Mutating a minibinder against bacterial phosphoglycerate mutase

The starting design is a 66-residue minibinder modelled against a bacterial phosphoglycerate mutase. All structures and binding outcomes here are computed predictions, with no experimental measurements behind them.

Target: MTFVVHAATTATATAAFAVDAPLDQRWIAALTDAAPRVPRHDHSRHGPDPASSETHSGLGLSGRSDDDLCPWDPGQWTGRTLDDIAEADPQGLHAWLTDPDSTPHAGESLTALIERVRRVLASMPPGHTIAVAGAAIARAAVVTTMGAPPSAFWRIDAAPLTVTDLRGGTDRWTVRCTGRPLDES

Starting binder: MRRRRKISEATKAVLIEVFEEDGYSKDDAEDVIRRFLEKYSKNGDNPPAFSTDLFIYLFDELRRRR

The binder's helix 1 lies along the target's L82 to T98 stretch, with binder S8 and T11 hydrogen bonding to target D83. Helix 3 rests T52, F55 and I56 against target W154, while its D53 forms a salt bridge with target R139. Each trial mutates the incumbent, the best binder so far, and is compared with it.

1. I7->L and Y40->Q alter a loop residue that grazes target D83 and a helix 2 residue with no stable target contact. The pair is predicted to be tolerated, and the incumbent stays. L7 is just as peripheral, and Q40 finds no partner.

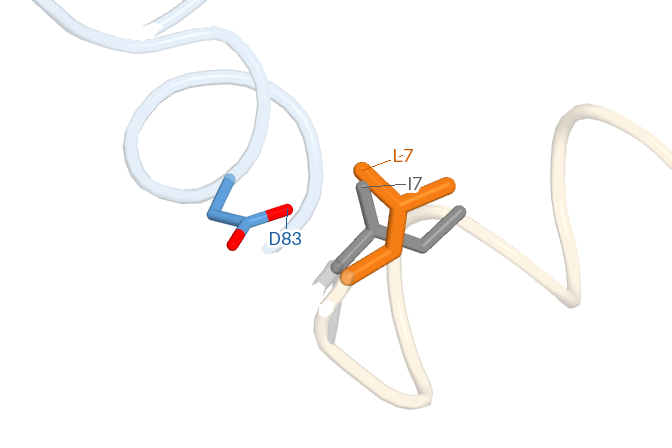
I7->L beside target D83, with the old side chain gray, the new one orange and target residues blue. Only one of the repeated predictions is pictured each time, with dashes for its possible hydrogen bonds; a bond that most other predictions lack is treated as absent in the text.

2. F55->Y and F59->V both fall in helix 3, where F55 lies against target L97 and W154 and F59 has no lasting contact. Predicted affinity is about the same, so neither is kept. Y55 retains both partners, suggesting that either aromatic ring suits this hydrophobic patch.

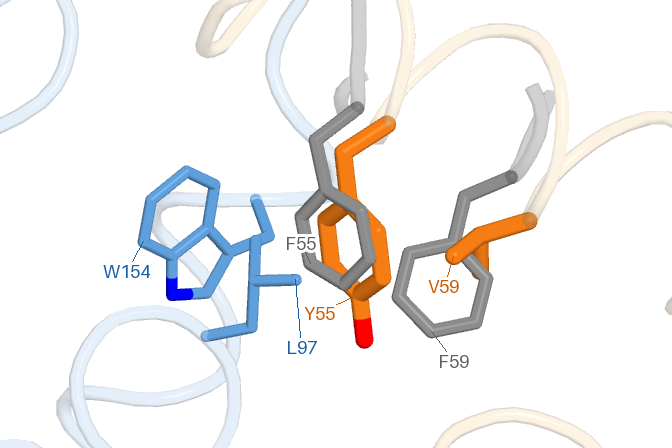
F55->Y and F59->V, with target L97 and W154.

3. Y40->M comes with F50->G, which removes a loop side chain resting on target A13. They are expected neither to help nor to hurt, and are dropped. G50 only brushes target T12, while binder A49 gains target P160 and binder A10 loses target E87. The ring at 50 seems dispensable.

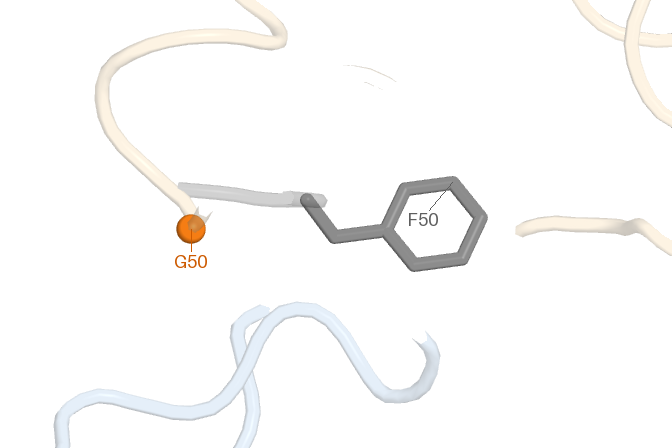
F50->G, with the old binder laid onto the new pose and no target residue near enough to draw.

4. E17->A shortens a side chain lying on target H94, and F50->Y adds a hydroxyl to the ring beside target A13. Predicted binding holds level, as does the incumbent. A17 scarcely reaches H94, and Y50 moves to target A15 and L82 without evident benefit.

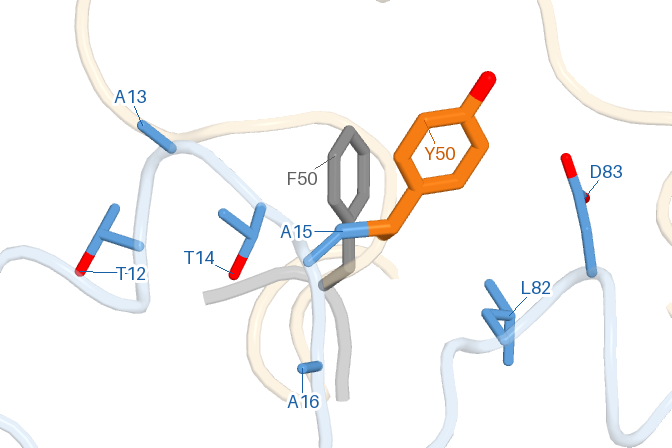
F50->Y, with target T12 to A16, L82 and D83.

5. S51->P and F59->L replace a serine touching target F17 and a phenylalanine with no steady partner. The result is a better predicted binder and becomes the incumbent. P51 nestles against target A15, A16 and F17, while L59 skims target W154. Proline may both cover this nonpolar loop and stabilize the start of helix 3, though the two mutations' contributions cannot be separated.

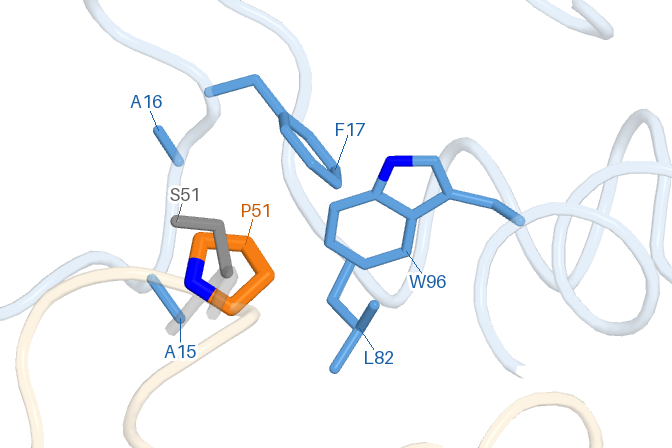
S51->P, with target A15, A16, F17, L82 and W96.

6. E17->P puts proline in helix 1, where the glutamate leans on target H94. It is predicted to be tolerated but is not adopted. P17 has no stable contact, and binder E21 also stops resting on H94. Proline usually disturbs a helix, and the contacts do not explain why it costs so little here.

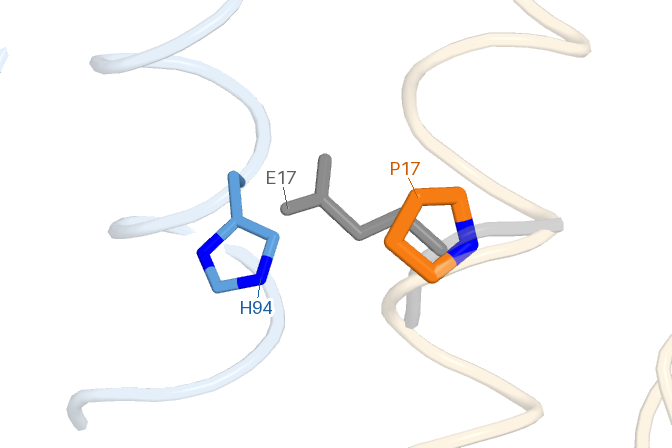
E17->P beside target H94.

7. V14->I enlarges a side chain seated among target P90, L93 and H94, and E17->R reverses the charge next to H94. Predicted affinity hardly moves, and the incumbent stands. I14 additionally reaches target A86, and R17 still lies on H94. There appears to be room, but no reward, for an extra carbon at 14.

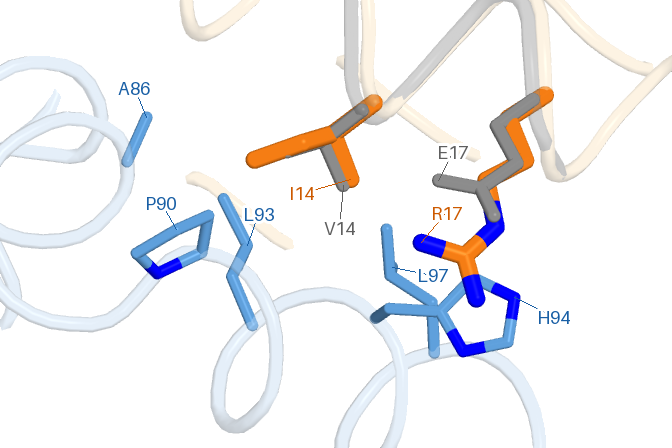
V14->I and E17->R, with target A86, P90, L93, H94 and L97.

8. A49->L and T52->I add hydrophobic bulk to a residue grazing target T12 and one that, in the incumbent, sits against target W154. The variant is an equally good predicted binder and is set aside. L49 settles on T12, and I52 meets target W72, W96, F153 and W154. Touching more aromatic residues does not automatically improve the prediction.

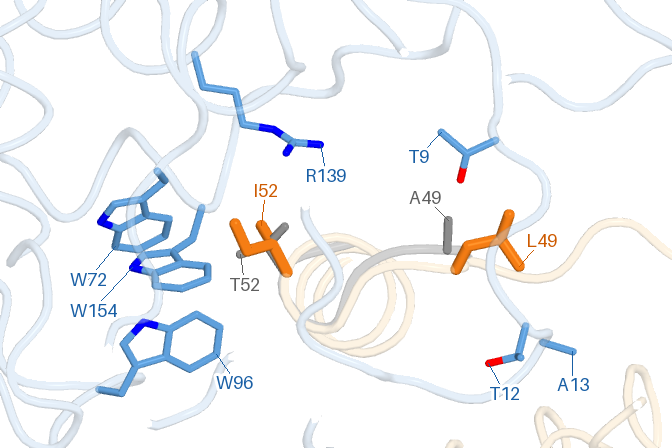
T52->I and A49->L, with target T9, T12, A13, W72, W96, R139 and W154.

9. A10->F and E17->L change the alanine lying against target A86 and E87 and the glutamate on target H94. Together they are predicted to be severely damaging and are discarded. The binder can no longer be placed reliably, so there are no new contacts to interpret. Since position 17 has accepted varied residues, the likelier cause is a phenyl ring too big for the space between the helices.

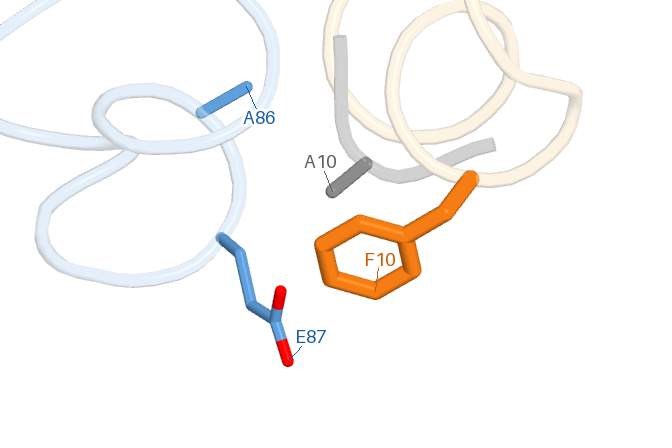
A10->F, with target A86 and E87.

10. V18->Y introduces a ring where valine fits against target H94, L97 and T98. Predicted affinity is lower, so valine stays. Y18 keeps L97 and T98 but loses H94, as does binder E21. Elsewhere, binder D22 gains a salt bridge to target R155, I56 trades target R139 for D157, and binder D60 comes near that same acidic D157. The bulkier residue probably unsettles the fit of both helices.

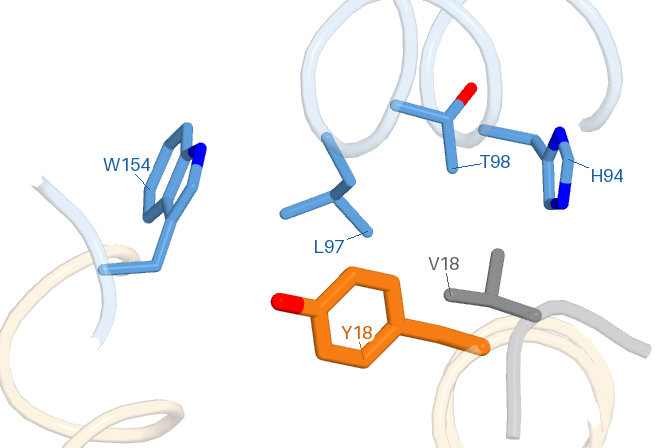
V18->Y, with target H94, L97, T98 and W154.

11. E17->S and A49->T place hydroxyls at a position resting on target H94 and one just reaching target T12. No real change in binding is predicted, and neither carries forward. T49 contacts target A11 and T12, while S17 and binder E21 largely let go of H94, apparently at little cost.

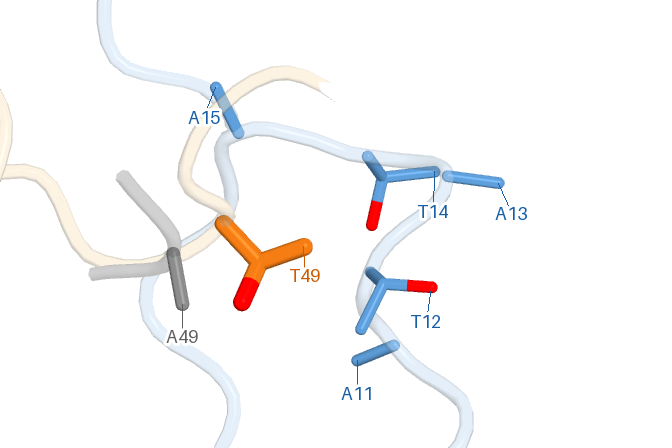
A49->T, with the target loop from A11 to A15.

12. T11->R replaces a threonine that touches target L82 and hydrogen bonds to D83, while A49->M lengthens the residue near target T12. This is a far poorer predicted binder and is rejected. R11 forms a salt bridge with D83, but the pose shifts, pulling binder P51 off target F17 and I56 off target R139. M49 makes only glancing contacts. With leucine and threonine tolerated at 49, the long arginine is the more plausible culprit.

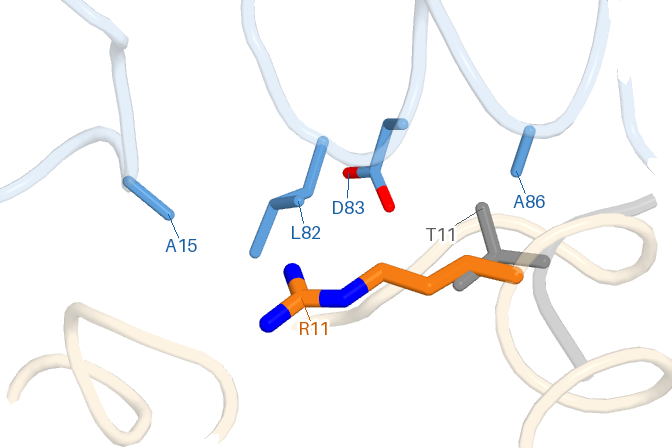
T11->R, with target A15, L82, D83 and A86.

13. P48->H swaps a loop proline at the fringe of target T12. It is predicted to be neutral, leaving the incumbent in place. H48 brushes target D157 instead, and binder T52 picks up target F153, neither seemingly of much consequence.

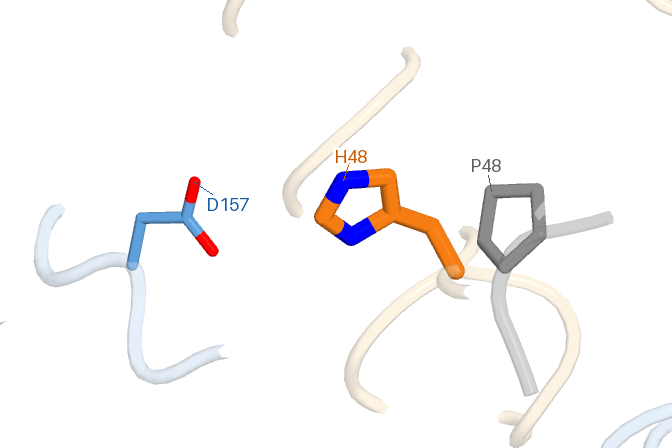
P48->H, with target D157.

14. T11->S removes a methyl group from the residue engaging target L82 and D83. Predicted affinity is essentially unchanged, and threonine remains. S11 preserves both the L82 contact and the hydrogen bond to D83, so a small side chain bearing a hydroxyl looks sufficient.

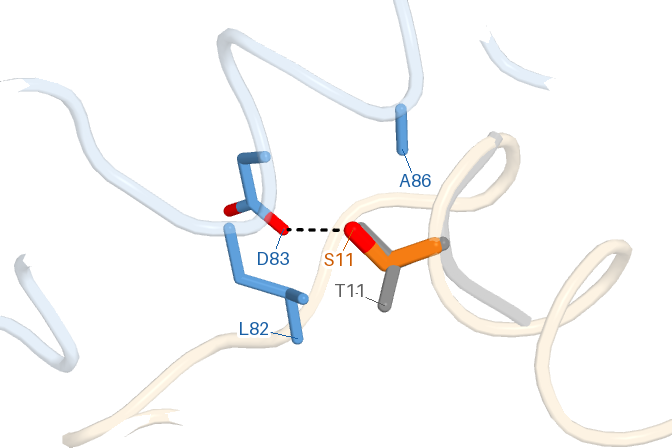
T11->S, with target L82, D83 and A86.

15. R5->Q and D53->V remove two charges: the arginine now only skirts target A13 and A15, and the aspartate pairs with target R139. The combination is predicted to be tolerated, without displacing the incumbent. Q5 grazes A15 and V53 grazes R139, which suggests the lost salt bridge is not essential.

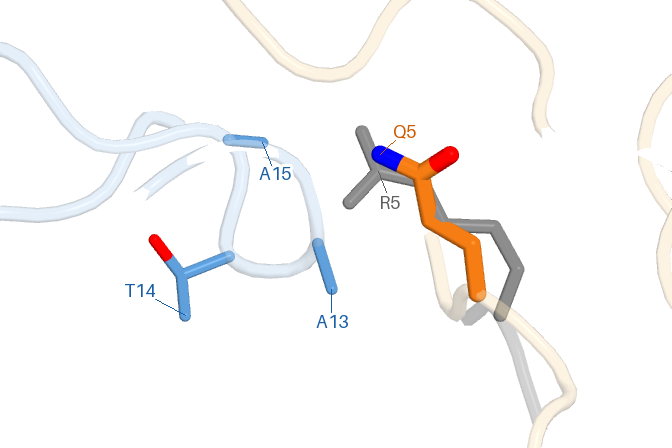
R5->Q, with target A13, T14 and A15.

16. D60->R reverses the charge of a helix 3 residue with no stable target contact. This is predicted to strengthen binding, and the variant becomes the incumbent. R60 forms a salt bridge with target D157. The likely reason is that a long, positive side chain can reach and complement a carboxylate that aspartate would repel.

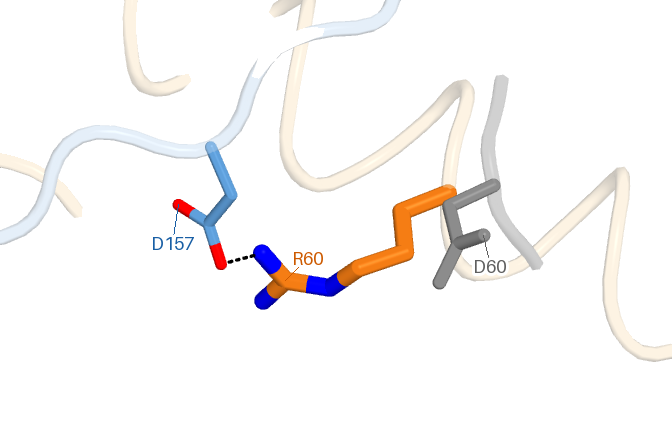
D60->R, with target D157.

17. T52->A and I56->V trim two side chains, the first against target F153 and W154, the second against target R139 and W154. The pair is expected to help and is carried forward. A52 now touches W96 and W154, V56 keeps both partners, and binder F50 gains target H6. Smaller residues may let helix 3 sit more snugly, but neither mutation was tried alone.

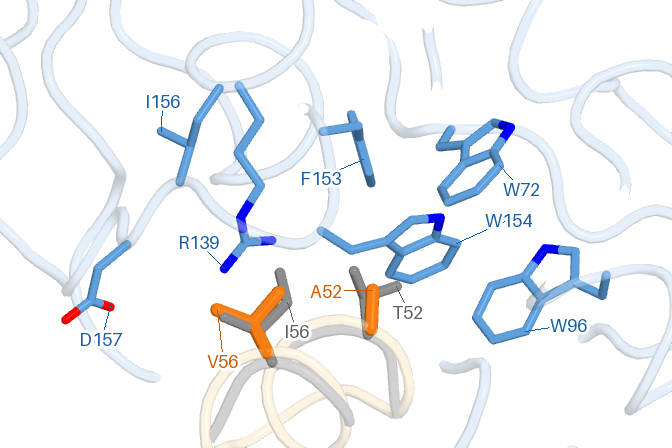
I56->V and T52->A, with target W72, W96, R139, F153, W154, I156 and D157.

The best design overall carries S51->P, T52->A, I56->V, F59->L and D60->R. It is a far better predicted binder than the start, with a confidently modelled interface.

Final binder: MRRRRKISEATKAVLIEVFEEDGYSKDDAEDVIRRFLEKYSKNGDNPPAFPADLFVYLLRELRRRR

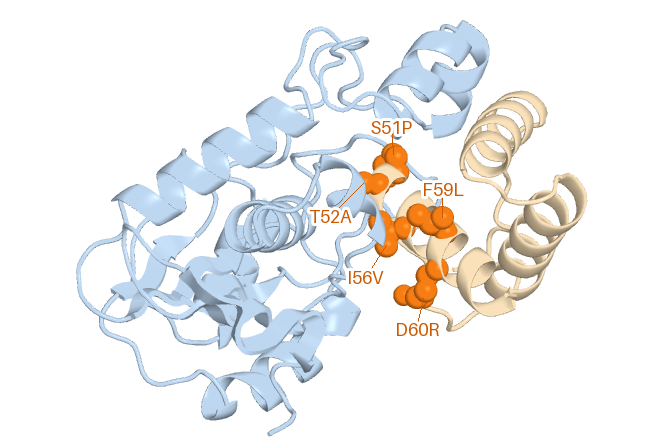
The final complex, with the target pale blue, the binder pale orange and side chains that differ from the start as orange spheres.

Along helix 1, the predictions favor compact side chains: alanine at 10 against target A86 and E87, threonine or serine at 11 joining binder S8 to hydrogen bond with target D83, valine or isoleucine at 14, and valine at 18. Avoid bulk at 18, and probably at 10 and 11, even when it offers a salt bridge.

Along helix 3, they favor proline at 51 against the target's A15 to F17 loop, and a nonpolar surface around target W154, made of small residues at 52 and 56, an aromatic at 55 and leucine at 59. Position 60 does better with arginine than aspartate opposite target D157. Binder positions 17, 40 and 48 to 50 look permissive, with little predicted gain from the substitutions tried.